# Side-chain preferences at a nanobody interface with a DUF1311 protein

The target, a DUF1311 domain-containing protein from Gammaproteobacteria, presents a largely helical site where leucines and aromatic rings lie among acids, bases and amides. A binder must cover the nonpolar patches while leaving the neighbouring polar groups either a partner or access to water. The binder here is a nanobody of 125 residues that approaches mainly through its CDR2 and CDR3 loops.

Target sequence: MTAFGKTVNDNAICNLPSAMCKLEADLLAADKELNKTYQSILQKNASGGFDDSYVSKGEIRKTLIQSQRAWLLFWDENCKAYYTLNSGGAQRNEAKMECQIDMLQERIQYLKKVYL

Starting nanobody: DVQLVESGGGLVQAGGSLRLSCAASGFTVSDASMYWGRQAPGKGREWVSGISAFGGRTAYASSVKGRFTISRDNAKNTLYLQMNNLKPEDTALYYCAKPLGLFIGIDVDENFAYWGQGTQVTVSS

Folding the sequences together gives this model.
Amino acid sequence: MTAFGKTVNDNAICNLPSAMCKLEADLLAADKELNKTYQSILQKNASGGFDDSYVSKGEIRKTLIQSQRAWLLFWDENCKAYYTLNSGGAQRNEAKMECQIDMLQERIQYLKKVYL
Amino acid sequence: DVQLVESGGGLVQAGGSLRLSCAASGFTVSDASMYWGRQAPGKGREWVSGISAFGGRTAYASSVKGRFTISRDNAKNTLYLQMNNLKPEDTALYYCAKPLGLFIGIDVDENFAYWGQGTQVTVSS
Repeated sequence: MTAFGKTVNDNAICNLPSAMCKLEADLLAADKELNKTYQSILQKNASGGFDDSYVSKGEIRKTLIQSQRAWLLFWDENCKAYYTLNSGGAQRNEAKMECQIDMLQERIQYLKKVYL
Repeated sequence: DVQLVESGGGLVQAGGSLRLSCAASGFTVSDASMYWGRQAPGKGREWVSGISAFGGRTAYASSVKGRFTISRDNAKNTLYLQMNNLKPEDTALYYCAKPLGLFIGIDVDENFAYWGQGTQVTVSS
């Protein structure tokens, strides 16, 4: 179970322009999948899936948390940097959201490859 | 340098209203998912309400739905919680949070969010 056991759609009426609503939905879906992947790794660790290593369950959990926190901070700053490059104004928010989605998908693939 | 400073708490009679504010610095409120949580004395933390990045979606705990409204003022970089028809069971320390990701649900792992110090709301019967 995640800390987000409740969904974001309890009053889920999107009040943005249509293209932005679609991107936001894709972004939230990617974020949900990353959280699911992270929780699957925690569950695999807790159930003994890495017990053939010399590294404790506690150390595996600790290093995963540290890497994920650092990655989330990088993700946020990286897509802000990309936002500033798109100085056309009208599509800056879409460009940022596309950056965010692409990076989330890459992180999901990395975590699955390394841990699952 | 993310900072969240809550204000607007106080003592109010049952049936009354309060508006809580969360002044944010170090990031742009309109670009972030944010939520309000609360902690009553001797109880665990309870997620109350969240708003998604860009303000596209809001969500509420069933215990407050229809009574509380989350909103934000992008010009003031401030998140709000309008609380109407307050009940003694709403008595708690209320805090706002900015997750590192986009989560707006119940309390995230302590390593994946910034929190304010909270503002006390006390509802007398």

All structures and effects on binding are computational judgments of a modelled interface, not measurements. Residues are numbered sequentially along each chain, without an antibody numbering scheme. Each mutant makes one replacement in the incumbent, the best design so far, and is compared with it.

## Polar contacts and the rim of the site

The first mutant changes F to Q at position 103 in CDR3, where the ring rests against target D31 and N35. If tested, it is expected to come out level with the incumbent, so F103 stays. The glutamine hydrogen-bonds to target D31 through both side chain and backbone, which plausibly offsets the packing given up with the ring.

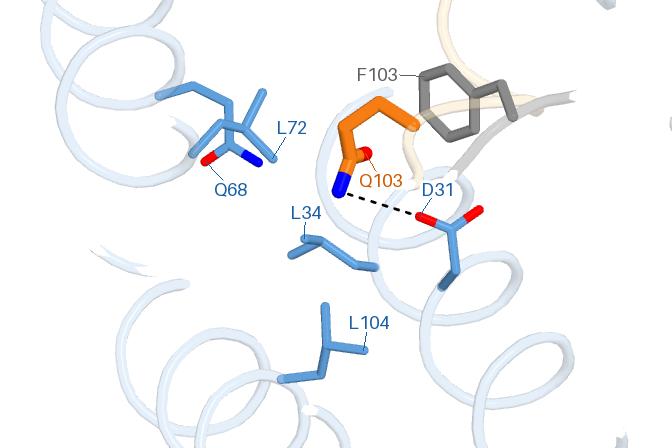
F to Q at position 103 near target D31, L34, Q68 and L72, with the old binder laid onto the new pose, the old side chain gray, the new one orange and target residues blue. Here and below, any dashes link polar atoms that lie close in one sampled model; the text counts only contacts that most of the models share.

In CDR2, R57 forms a salt bridge with target E24 and lies against target A12 and L28. The predicted effect of R to K at position 57 is null, and arginine is retained. Lysine keeps only the A12 contact, and binder F103 no longer presses on target D31. That these losses cost nothing evident suggests the salt bridge contributes little net stability in this design.

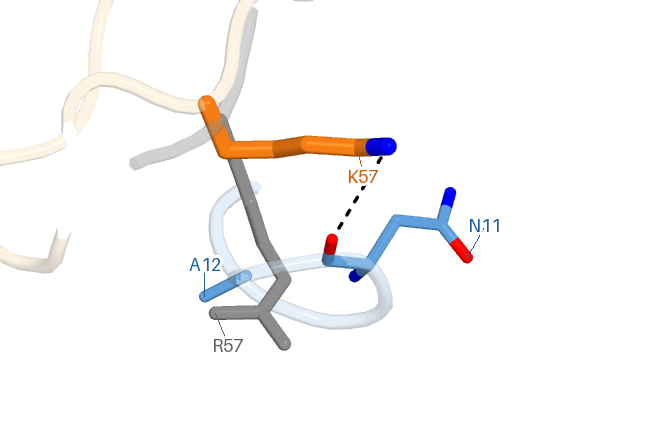
R to K at position 57 beside target N11 and A12, with the old binder laid onto the new pose.

The replacement of I to E at position 106 alters a CDR3 residue that only grazes target K6. The predicted call is no real change in binding, and the incumbent stands. Glutamate sits against target G5, while binder D109 gains a hydrogen bond to target Y38. The position is probably exposed enough to accept either a hydrocarbon or a charge.

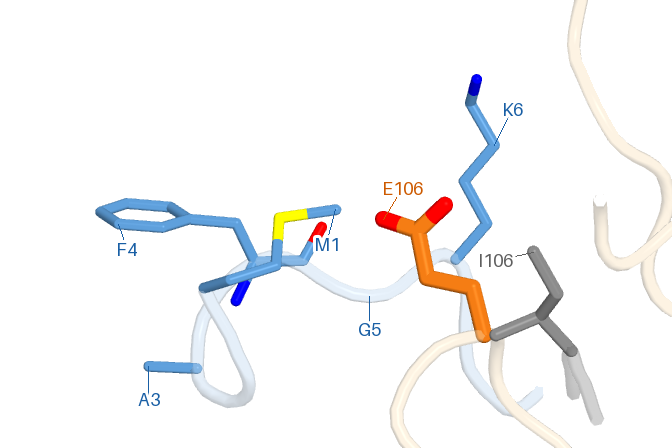
I to E at position 106, with target F4, G5 and K6.

## The C-terminal side of CDR3

Binder F112 contacts target Y38, I65, Q68, R69 and L72, a helical patch built from nonpolar side chains and the carbon stems of polar ones. With F to D at position 112, predicted binding comes out weaker than for the incumbent, and the replacement is dropped. The mutant cannot be placed reliably on the target, so its contacts are unknown. A short carboxylate would likely cover little of this patch and be costly to strip of water, even with target R69 nearby.

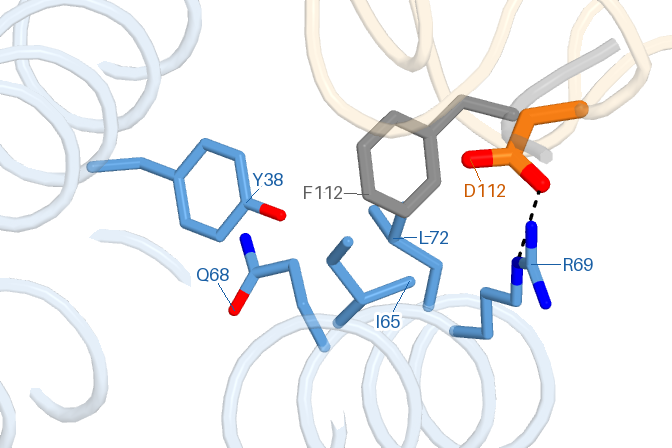
F to D at position 112, with target Y38, I65, Q68, R69 and L72.

Changing F to L at position 112 puts a branched aliphatic group in place of the ring on that same patch. In a test, this mutant is predicted to finish ahead, and it becomes the incumbent. Leucine touches target Y38, Q68 and R69. Elsewhere, binder L102 gains a backbone hydrogen bond to target D31, and binder R57 loses contact with target L28. The smaller side chain may let CDR3 settle more comfortably while keeping the patch covered by hydrocarbon.

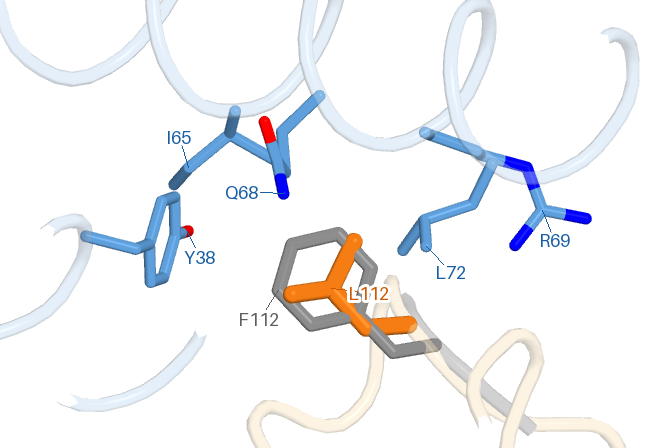
F to L at position 112, among target Y38, I65, Q68, R69 and L72.

The adjacent binder residue, N111, leans on target I65 and makes a backbone hydrogen bond to target R69. For N to E at position 111, the computed effect on binding is neutral, so asparagine remains. Glutamate preserves both interactions, and binder F54 picks up contact with target E24. No salt bridge to R69 appears. Because the hydrogen bond uses the main chain, the choice between these side chains probably matters little.

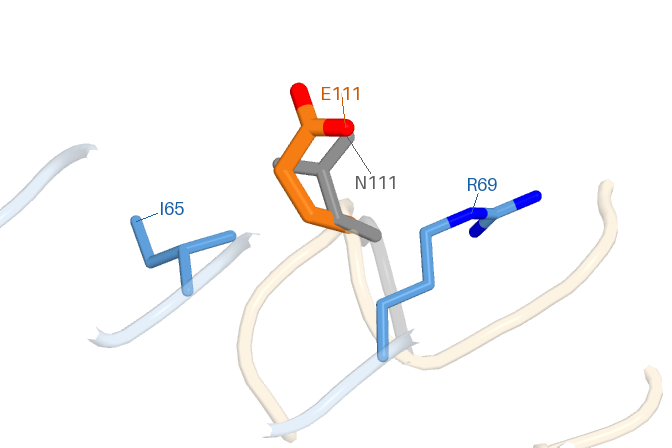
N to E at position 111, beside target I65 and R69.

The next mutant changes A to V at position 113, where the alanine makes only glancing contact with target R69. The prediction is enhanced binding, and V113 joins L112 in the incumbent. Valine has no persistent contact with the target, although binder D107 gains a backbone hydrogen bond to target Q39. Direct packing does not explain the result, but a β-branched residue at the base of CDR3 might steady the loop in a useful shape.

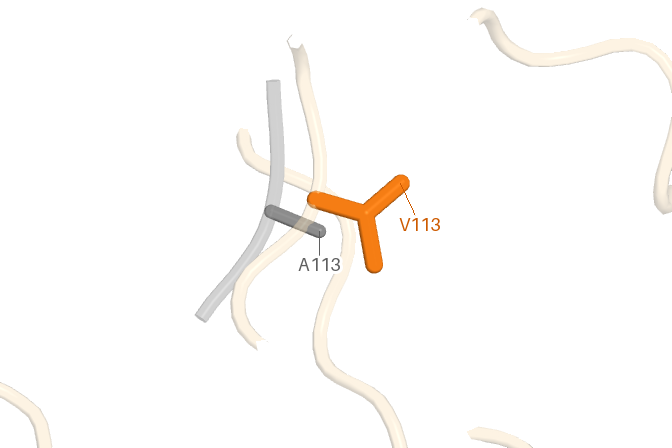
A to V at position 113, with no target residue close enough to be drawn.

That backbone bond to target Q39 is the contact held by binder D107. With D to V at position 107, modelled binding is weaker than for the incumbent, which keeps its aspartate. Valine merely brushes target N35, the Q39 bond is gone, and binder F103 loses its packing against target K32. A side chain can influence where its own backbone lies, and aspartate may support a local turn that valine disfavors.

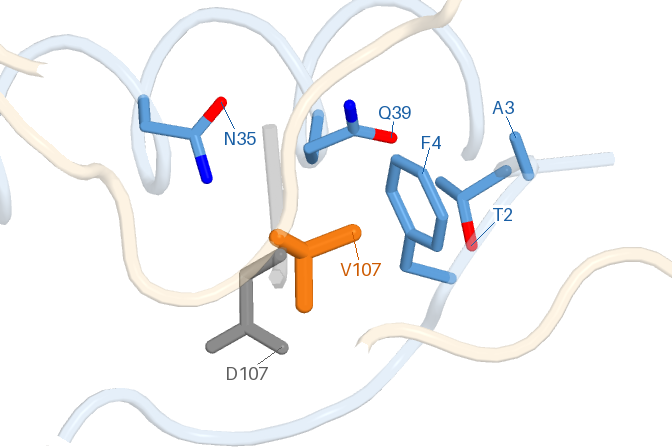
D to V at position 107, with target F4, N35 and Q39.

In the incumbent, L112 now lies against target L72 as well as Y38, Q68 and R69. If L to S at position 112 is tested, it is predicted to fall far behind, so leucine stays. No dependable bound arrangement emerges for this mutant. Serine is small and polar, and it would presumably leave the nonpolar patch poorly filled.

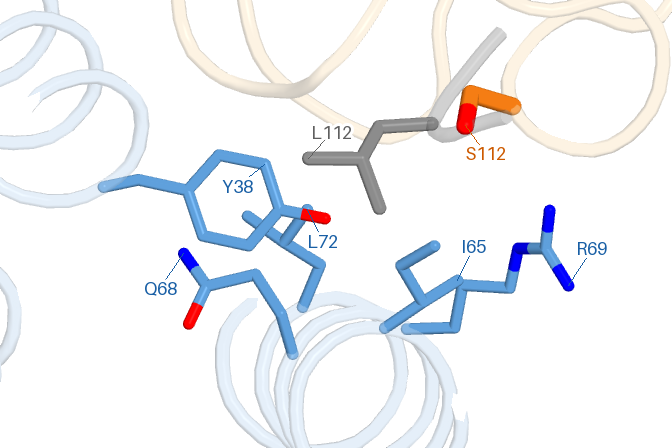
L to S at position 112, with target Y38, I65, Q68, R69 and L72.

The replacement of L to W at position 112 exchanges the same leucine, with the same target neighbours, for an indole. Its predicted effect on binding is strongly unfavorable, and it is not carried forward. The geometry of the complex is again too uncertain to assign contacts. Taken together, the variants suggest a nonpolar space of limited size: leucine suits it, phenylalanine fits less well, tryptophan is too bulky, and serine and aspartate are too small and polar.

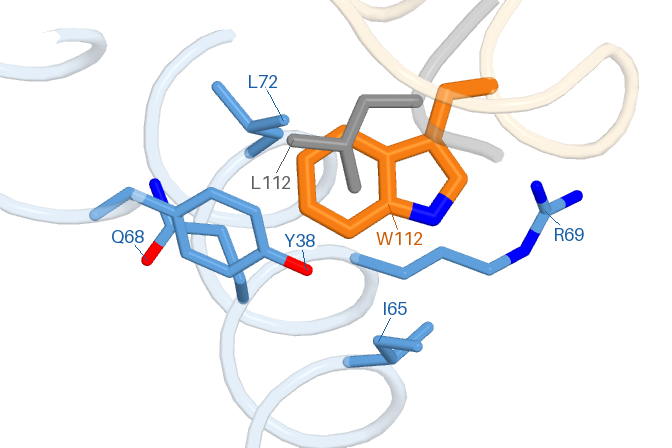
L to W at position 112, with target Y38, I65, Q68, R69 and L72.

## The N-terminal side of CDR3

Binder L100 meets target R69 and L72 on the same helical face, and this mutant changes L to F at position 100. The computed call is reduced binding, leaving the incumbent in place. Phenylalanine keeps both contacts and also reaches target L73, so the contacts alone do not account for the decline. The rigid ring may fit this surface less comfortably despite touching more of it.

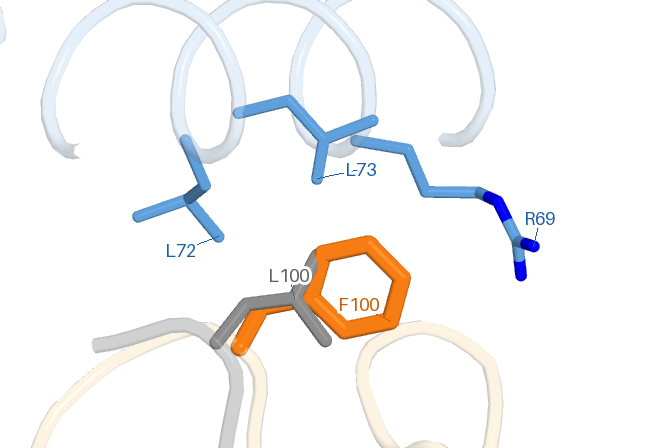
L to F at position 100, against target R69, L72 and L73.

With L112 and V113 present, binder F103 rests on target F4 and K32 and makes a backbone hydrogen bond to target D31. With F to Q at position 103 in this background, predicted binding comes out stronger, and the mutant becomes the incumbent. Glutamine keeps the backbone bond, adds hydrogen bonds to target D31 and the backbone of target L28, and lies against target D31 and K32. Binder G55 also gains a backbone bond to target N15.

An amide can satisfy polar groups that a phenyl ring can only cover. Since this replacement is neutral in the starting design, its value seems to depend on the intervening changes, which may position the loop so that glutamine reaches the L28 backbone.

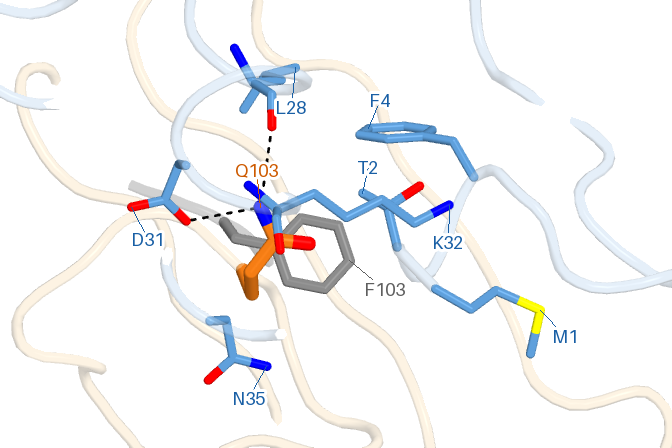
F to Q at position 103, with target F4, L28, D31, K32 and N35.

Binder L102 nestles among target L27, L28, D31 and W75, with its backbone bonded to that aspartate. If I is tested in its place, as L to I at position 102, the mutant is expected to trail the incumbent, so leucine is kept. The isomer retains all of these contacts, but the side-chain bond from binder Q103 to target D31 disappears, as does the bond from binder G55 to target N15. Branching closer to the backbone probably shifts the fit enough to disturb hydrogen bonds elsewhere.

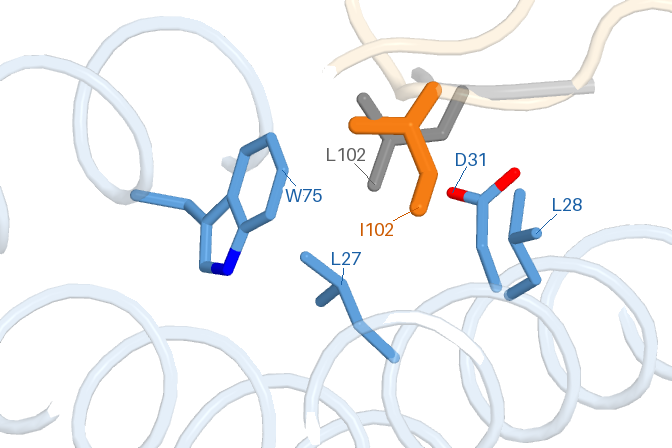
L to I at position 102, among target L27, L28, D31 and W75.

## CDR2 and its target neighbours

Binder A53 lies at the very edge of contact with target E24. The modelled effect of A to D at position 53 is unfavorable, and alanine remains. Aspartate finds no stable partner on the target. Binder G55 loses its backbone bonds to target N15 and E24, and the binder's own D31, in CDR1, loses its salt bridge to target K96. Repulsion between the new carboxylate and E24 could be pushing this side of the nanobody away.

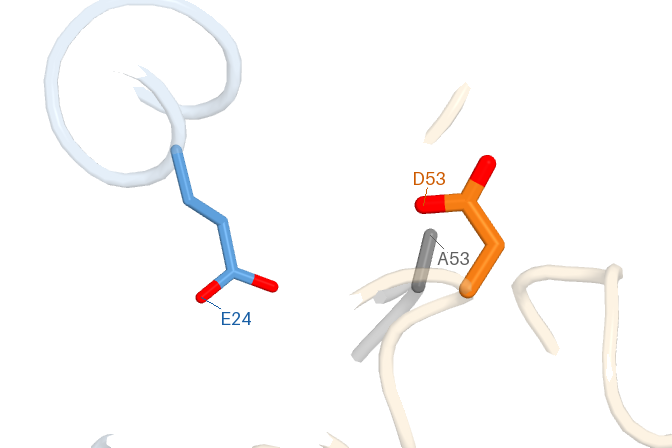
A to D at position 53, near target E24.

Further along CDR2, A to V at position 59 enlarges a residue that just skims target N9. The predicted call is essentially unchanged binding, and the replacement is not adopted. Valine makes no lasting target contact, so its extra carbons apparently add nothing useful to the interface.

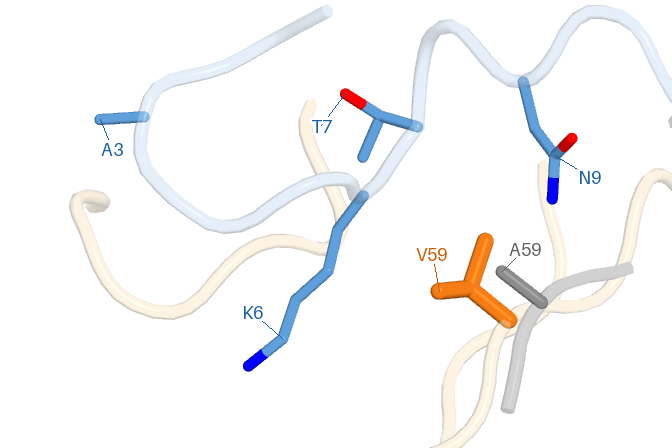
A to V at position 59, with target A3, K6, T7 and N9.

Binder S52 forms a hydrogen bond with target E24. With S to Y at position 52, computed binding comes out stronger than for the incumbent, and the tyrosine is carried forward. It gives up the hydrogen bond and lies against target L28. Covering that leucine with a ring is plausibly worth more than a small polar contact for which water competes.

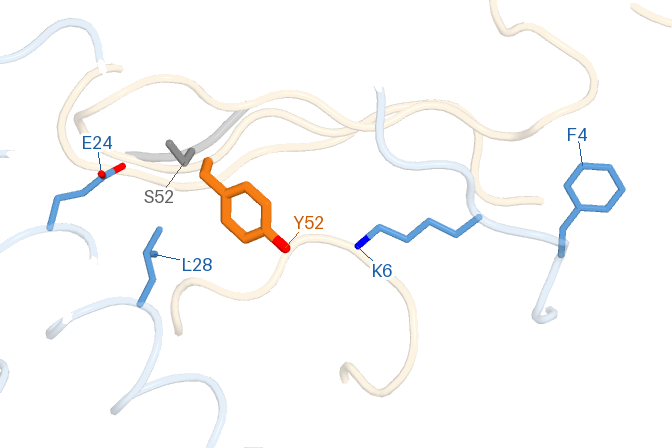
S to Y at position 52, with target F4, K6, E24 and L28.

## The interface as a whole

The best design in the series combines S to Y at position 52, F to Q at position 103, F to L at position 112 and A to V at position 113. It is predicted to bind far better than the starting nanobody, and its interface is modelled with confidence.

Final nanobody: DVQLVESGGGLVQAGGSLRLSCAASGFTVSDASMYWGRQAPGKGREWVSGIYAFGGRTAYASSVKGRFTISRDNAKNTLYLQMNNLKPEDTALYYCAKPLGLQIGIDVDENLVYWGQGTQVTVSS

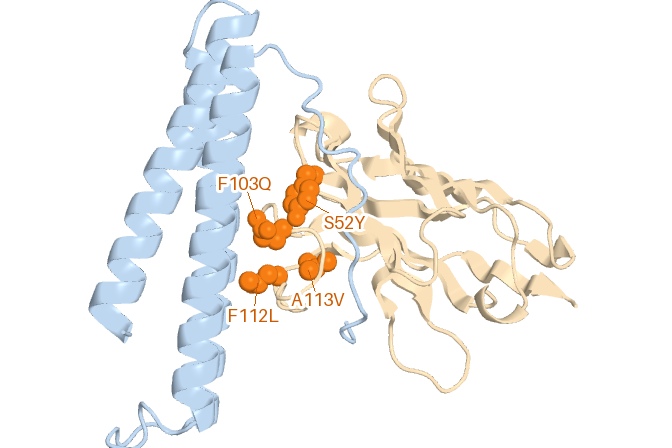
The whole final complex, with the target pale blue, the binder pale orange and the side chains that differ from the start shown as orange spheres.

The predictions favor a binder that sets CDR3 leucines against the target's helices. Binder L100 and L112 share the face around target R69 and L72, while binder L102 covers target L27, L28 and W75. Beside this nonpolar core, they favor glutamine at binder position 103 to pair with target D31 and the L28 backbone, at least when binder L112 and V113 are present. They also prefer aspartate over valine at position 107 and valine over alanine at position 113, possibly for loop shape. In CDR2, they favor tyrosine at position 52 to cover target L28.

The replacements tried at binder positions 57, 59, 106 and 111 make little predicted difference. The choices the predictions disfavor are a small polar residue or a very large ring at position 112, phenylalanine at position 100, the β-branched isoleucine at position 102, and an acid at position 53 beside target E24.